The starting design was a 91-residue, four-helix minibinder set against a largely helical face of its target, a ribosomal subunit interface protein from an unclassified member of Candidatus Micrarchaeota. All structures and binding changes described here were computed, not measured.

Target sequence: MEIGYMVLRRIKRKARALRGKVFSKLGYVPANVTVSGLKAGEQVFQESVLEECRSSLRKIRKRVRASELKVHVKSSQRGKGRRFEIKGTVILVHGMLHASASDRDLYLALTRVLYELEHAAMHSRK

Starting binder sequence: NDEKVKKAAEQVAEALKGLSNEQIAAIITQARKAVMDRAPELSDEDLEFFGNLLKKLIEAYKDNEQLAEALKFIYQRYMKDVAEYKARKAQ

A model of the two together, with the target as the first chain:
């Protein structure tokens, strides 16, 4: 089956569904992940950031009993550049794991935070 | 293959007309997930096609800075997904 057709059909279905409904965020299903701090103009990243966090929490849960992953994104503008500061917290049965990072690229900052949390989970298990 | 990718991107952009940037980014994020969920059924050429489709969408939306940035995020994740998949498959 040609992948272009598969992707297009899926996109058409989703677009039609969204046009026919009271708007809710696509793909937001509670999975013990919270993403906060994205500004109005940054909400375009919301689903992508959530999916990264969900993927990371699944990896963490293979190592430790984790109930929740919270990610806070803060952006600041200086001149023509924007910088993202990200703080991540994993809630454990007894305690928390913390990581933070910043970068002009949201993806790089986020993946660095998630990598550090995953790494901390591995050491917490030992 | 370039002409097929270009046509697919045009059809995708047409299908997405009238949606907000957030809705478009969410739909494309879910499409990435669907492609990767079906990766064992897809050839390397199929995976490359979707990557090229994402690149064409970034270009098509270049004047929409917020959406183009979100699509670049999705593209970065897709390239990571494919690289990790191919590494696991090669074992």
């Amino acid at each position: 089956m040609e992948i272009g057709y598969m992707v297009l059909r899926r996109i058409k279905r989703k677009a039609r569904a969204l046009r026919g409904k009271v708007f809710s965020k696509l793909g937001y299903v509670p999975a013990n992940v919270t993403v906060s701090g994205l500004k109005a103009g940054e909400q375009v990243f919301q689903e992508s950031v959530l999916e990264e966090c969900r993927s990371s929490l699944r990896k963490i849960r293979k190592r430790v009993r984790a109930s929740e992953l919270k990610v806070h994104v803060k952006s600041s503008q200086r001149g023509k550049g924007r910088r993202f500061e990200i703080k991540g917290t994993v809630i454990l049965v007894h305690g928390m794991l913390h990581a933070s990072a910043s970068d002009r690229d949201l993806y790089l900052a986020l993946t660095r935070v998630l990598y550090e949390l995953e790494h901390a989970a591995m050491h917490s298990r030992k | 293959n370039d002409e097929k990718v270009k046509k697919a991107a045009e059809q995708v952009a047409e299908a997405l007309k009238g949606l907000s940037n957030e809705q478009i980014a969410a739909i494309i994020t879910q499409a990435r997930k669907a492609v990767m969920d079906r990766a064992p059924e897809l050839s390397d050429e199929d995976l490359e096609f979707f990557g090229n489709l994402l690149k064409k969408l970034i270009e098509a939306y270049k004047d929409n800075e917020q959406l183009a940035e979100a699509l670049k995020f999705i593209y970065q994740r897709y390239m990571k997904d494919v690289a990790e998949y191919k590494a696991r498959k090669a074992q």

The binder's first three helices lay along the target's N-terminal stretch, from Ile3 to Arg19. Its second helix also reached the target helix bearing Val44 and Glu51, while its fourth rested on target Phe45, Glu52 and Tyr107. Each candidate was made from, and compared with, the best design so far, termed the template. Mutations always refer to the binder.

Introduced into the first helix, Gln11→Lys gave a predicted affinity that was conserved. Both side chains packed against target Leu8, presumably through their methylene groups, leaving the polar tip free to vary. The template was unchanged.

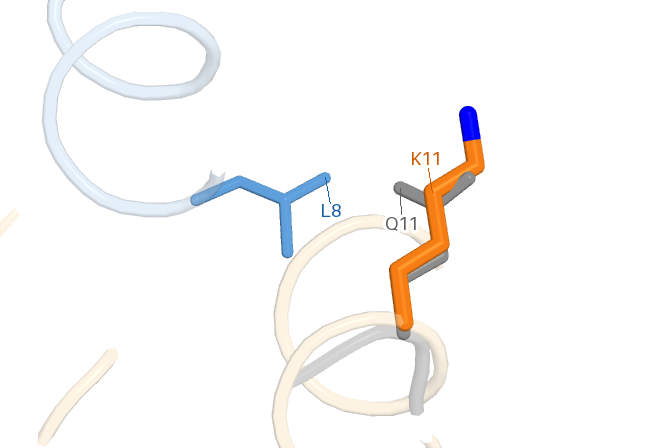
Gln11→Lys beside target Leu8, with the old side chain in gray, the new one in orange and target residues in blue. Dashes in these pictures mark polar contacts in a single prediction; some don't hold up in repeat predictions, and the text doesn't count them.

In the presence of Arg77→Asp, modelled binding appeared greatly diminished. From the fourth helix, arginine had lain against target Tyr107 and formed a salt bridge with Glu52. The candidate could not be placed reliably, but a short, acidic side chain would probably lose that packing and repel the glutamate. It was discarded.

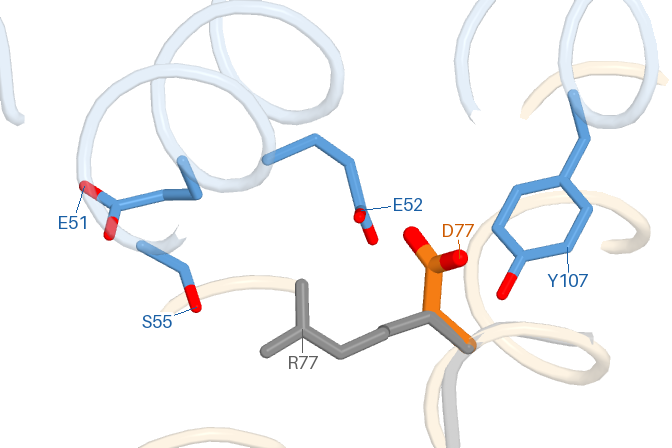
Arg77→Asp overlaid on the template's pose, near target Glu51, Glu52, Ser55 and Tyr107.

Ala8→Leu/Gln23→Lys/Leu53→Phe made predicted binding stronger. In the first helix, Leu8 reached target Gly4 and Leu8, where alanine had made no lasting contact. In the second, Lys23 kept glutamine's contact with target Leu18, added Phe23, and hydrogen-bonded to the backbone of Leu18 and Lys21. In the third, Phe53 settled against target Val7, which leucine had only grazed. The gain could not be apportioned from this candidate alone, and all three mutations entered the template.

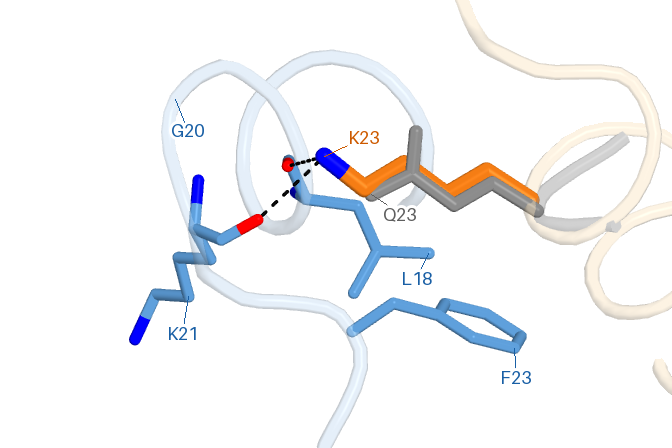
Gln23→Lys with target Leu18, Gly20, Lys21 and Phe23.

Gln30→Asp/Asp46→Asn/Phe73→Gln gave a computed affinity that was severely compromised. Asp30, in the second helix, gained salt bridges to target Arg10 and Lys14 but sat near the like charge of Glu51. Asn46, in the third, still touched target Ile3. In the fourth, Phe73 had nestled among target Phe45, Ser48, Val49, Glu52, Leu106, Tyr107 and Leu110, whereas glutamine retained only Tyr107. Vacating this mostly hydrophobic pocket was a plausible cause, although no mutation was tested alone and none was kept.

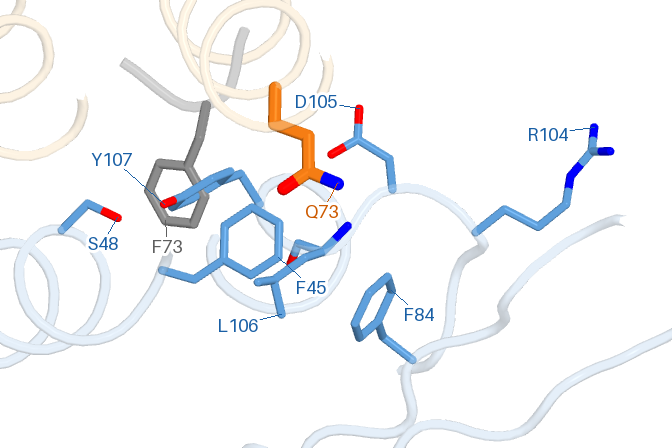
Phe73→Gln among target residues including Phe45, Ser48, Leu106 and Tyr107.

With the reversion Lys23→Gln, modelled binding appeared diminished. Glutamine still touched target Leu18, but both backbone hydrogen bonds and the Phe23 contact disappeared. This isolated lysine as a contributor to the earlier gain, probably because its amine could reach carbonyls where the target helix gave way to a loop. Lys23 stayed.

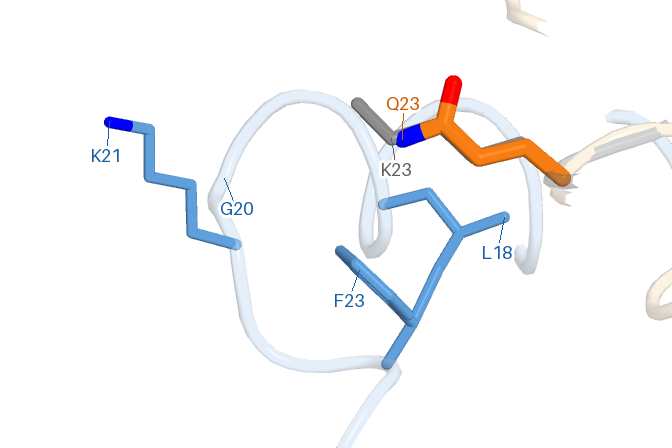
Lys23→Gln with target Leu18, Gly20, Lys21 and Phe23.

Gln11→Lys, now on the triple-mutant template, made predicted binding no different. Either residue again rested on target Leu8, and glutamine was retained.

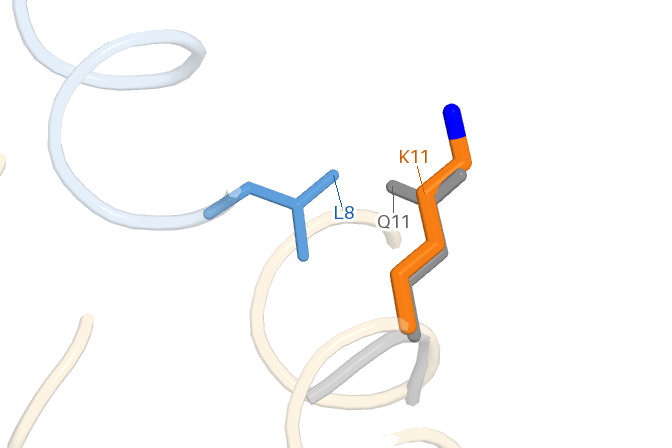
Gln11→Lys next to target Leu8.

The reversion Phe53→Leu left the computed affinity essentially conserved. Leucine scarcely reached target Val7, while binder Leu42 picked up a contact with target Ile3. The ring therefore seemed to contribute little, though it remained in the template.

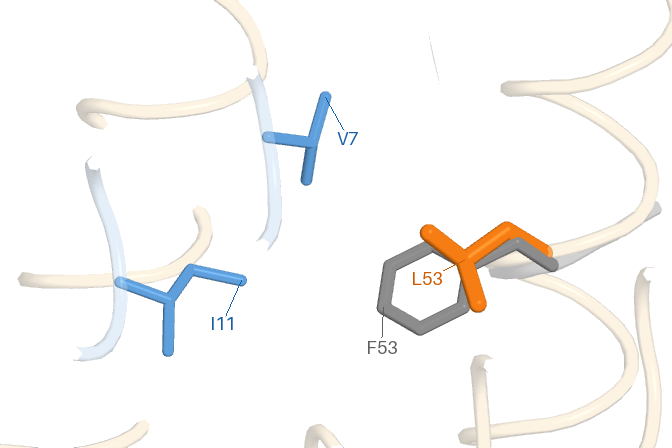
Phe53→Leu near target Val7 and Ile11.

In the presence of Leu19→Asn, predicted binding appeared sharply diminished. From the loop between the binder's first two helices, leucine had packed against target Ala15 and Arg19. No dependable arrangement emerged for the candidate. A polar amide may have disturbed either this nonpolar contact or the loop itself, and leucine was kept.

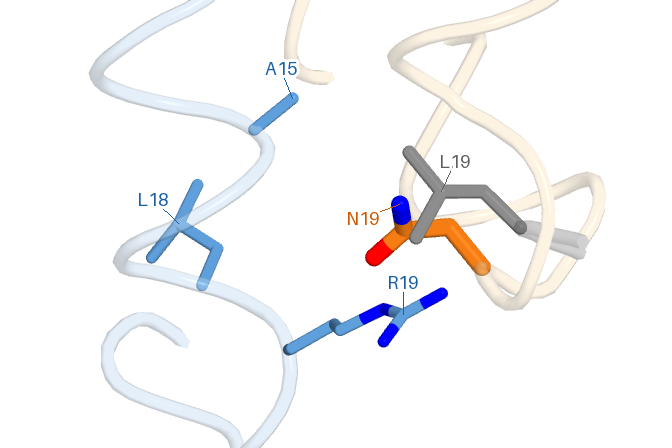
Leu19→Asn near target Ala15, Leu18 and Arg19.

Ile27→Arg made modelled binding far weaker. Isoleucine, in the second helix, had fitted among target Ile11, Lys14, Ala15 and Leu18. The candidate's position was uncertain, but a long cation would be expected to suit neither this hydrophobic patch nor the neighboring lysine. It was rejected.

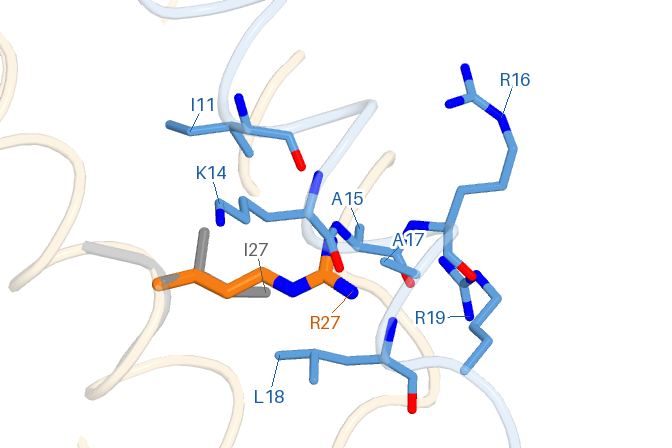
Ile27→Arg overlaid on the template's pose, near target Ile11, Lys14, Ala15 and Leu18.

Introduced into the binder, Arg77→Lys gave a predicted affinity that was conserved. Lysine reproduced arginine's packing and salt bridge with target Glu52, suggesting that the two long, basic residues were interchangeable here. The template kept arginine.

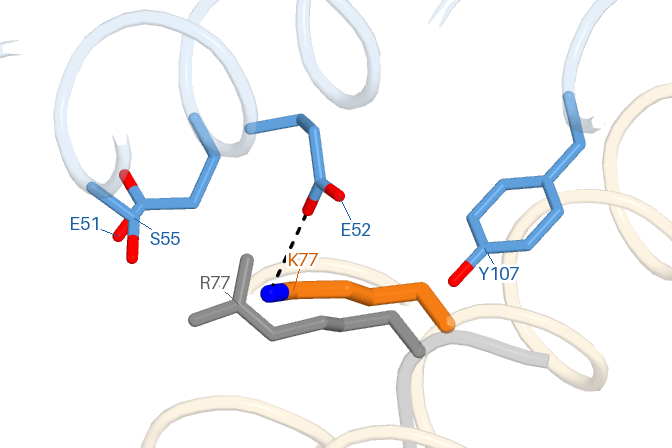
Arg77→Lys with target Glu51, Glu52, Ser55 and Tyr107.

With Glu22→Gln/Ala31→Leu/Leu67→Tyr, computed binding appeared diminished. In the second helix, Gln22 preserved glutamate's contacts with target Phe23, Gln43 and Val44, and Leu31 extended alanine's contact with target Ile11 to Val7 and Arg10. In the fourth, Tyr67 lost leucine's marginal contact with target Val44, and binder Phe73 slipped off target Phe45. The larger side chains may have shifted the helices, but the cause was unresolved and the candidate was dropped.

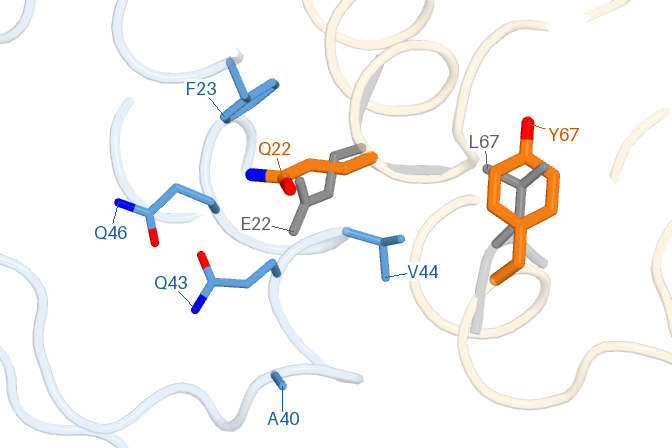
Glu22→Gln/Leu67→Tyr near target Phe23, Ala40, Gln43 and Val44.

Lys4→Asn made no appreciable difference to predicted binding. Neither residue at this first-helix position engaged the target consistently, and the mutation was not carried forward.

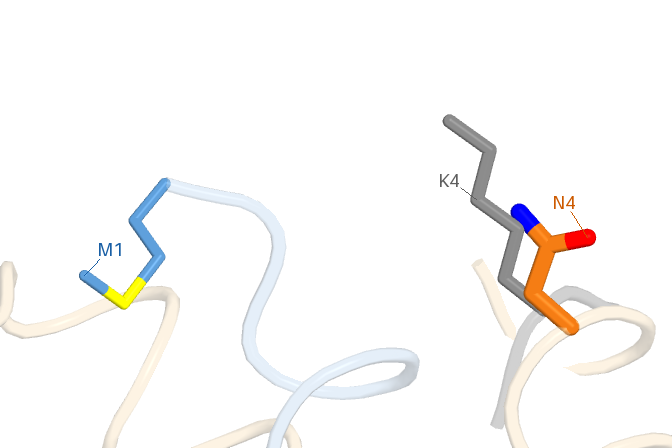
Lys4→Asn with target Met1.

Arg77→Met gave a predicted affinity that was greatly improved. Methionine surrendered the salt bridge but still packed against target Glu52 and also reached Tyr107 and Thr111. Meanwhile binder Arg32 paired with Glu52, although binder Lys33 lost its salt bridge to target Glu51. Taken with the aspartate and lysine results, this suggested that the site favored a long side chain, preferably nonpolar, with positive charge dispensable. This candidate became the template.

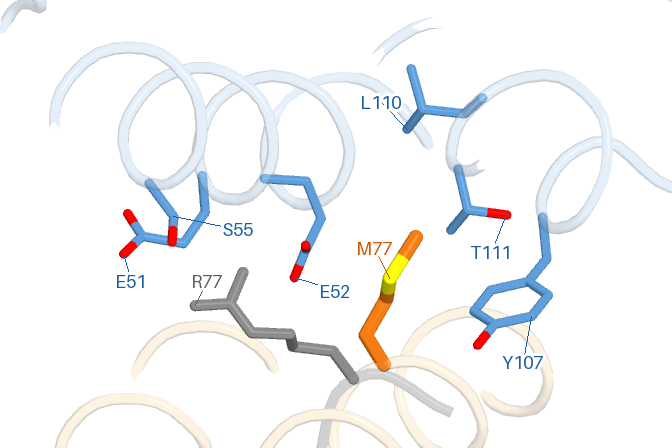
Arg77→Met among target residues including Glu52, Tyr107, Leu110 and Thr111.

In the presence of Leu8→Trp/Ala34→Gln/Leu67→Phe, modelled binding appeared markedly diminished. Trp8 kept leucine's contacts, added target Val7 and hydrogen-bonded to the backbone of Gly4. Gln34, in the second helix, touched target Arg10 as alanine had, and Phe67 merely brushed target Val44. Binder Thr29 lost its contact with target Glu51, but the contacts did little to explain so large a decline. None of the mutations was adopted.

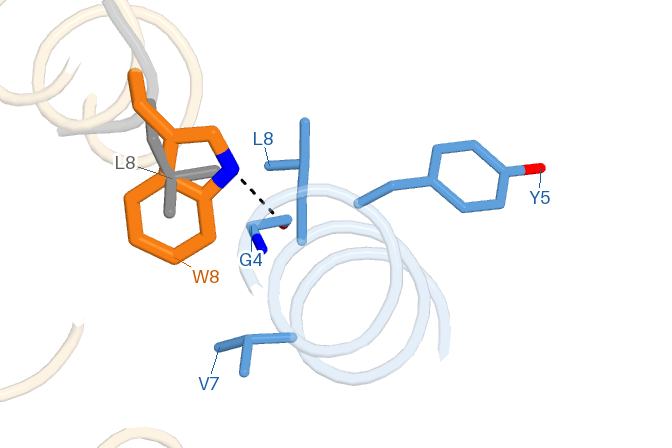
Leu8→Trp against target Gly4, Tyr5, Val7 and Leu8.

Phe73→Tyr/Gln76→Tyr/Glu84→Asp, all in the fourth helix, made predicted binding much weaker. Previously Phe73 had filled its pocket, Gln76 had leaned on target Tyr107, and Glu84 had paired with target Lys59. No trustworthy complex was obtained. A buried hydroxyl at 73, crowding at 76 or shorter reach at 84 could each have contributed, and the template stood.

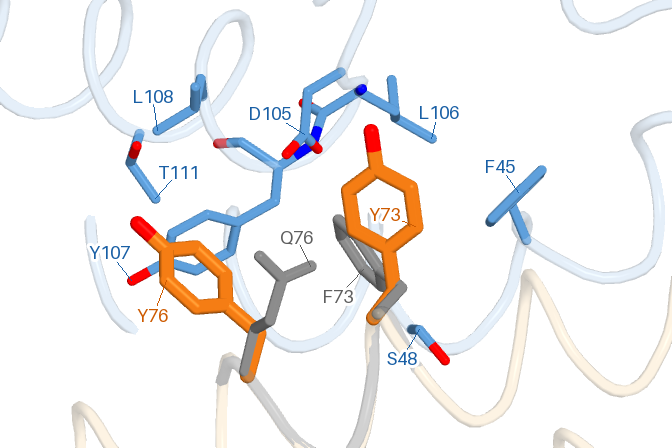
Phe73→Tyr/Gln76→Tyr overlaid on the template's pose, near target Phe45, Ser48, Leu106 and Tyr107.

Introduced into the second helix, Arg32→Lys gave a computed affinity that was improved. Lysine maintained the salt bridge to target Glu52, and binder Met77 additionally reached target Leu110. The smaller charged group may have let the methionine seat more deeply. The mutation was accepted.

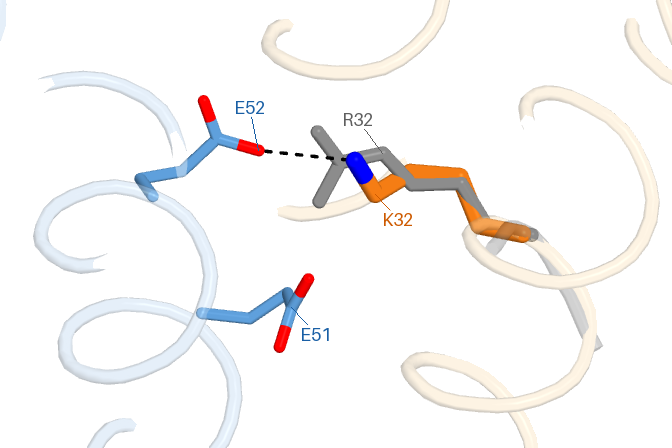
Arg32→Lys beside target Glu51 and Glu52.

This last template, Ala8→Leu/Gln23→Lys/Arg32→Lys/Leu53→Phe/Arg77→Met, was the best design overall. Its interface was modelled with confidence, and it was predicted to bind far better than the starting design.

Final binder sequence: NDEKVKKLAEQVAEALKGLSNEKIAAIITQAKKAVMDRAPELSDEDLEFFGNFLKKLIEAYKDNEQLAEALKFIYQMYMKDVAEYKARKAQ

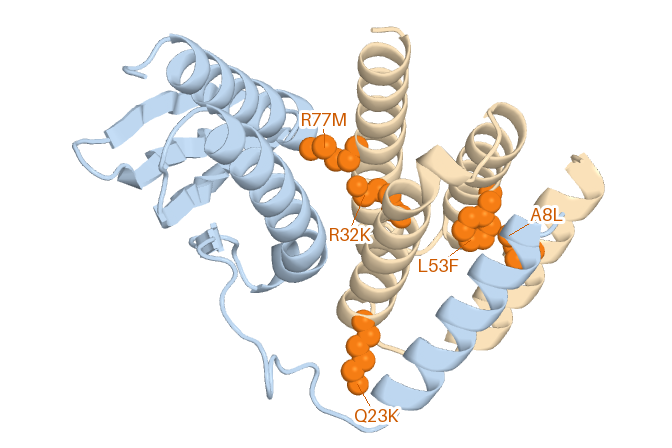
The final complex, with the target in pale blue, the binder in pale orange and side chains differing from the start as orange spheres.

Overall, the predictions favored a binder that covered two hydrophobic regions of the target. One, around target Ile11, Ala15 and Leu18, called for aliphatic side chains at binder positions 19 and 27. The other, spanning target Phe45, Tyr107, Leu110 and Thr111, was best served by phenylalanine at 73 and methionine at 77. At the margins, lysine was preferred at 23, for the target's backbone, and at 32, for its Glu52. Positions 4, 11 and 53 tolerated the substitutions tried.

The predictions disfavored asparagine at 19, arginine at 27 and aspartate at 77. Replacing Phe73 or placing an aromatic residue at 67 also accompanied losses, though only in combination with other mutations. Additional salt bridges or bulk did not in themselves ensure stronger predicted binding, and the largest single gain came from exchanging a charge for nonpolar packing while another binder residue took over the ion pair.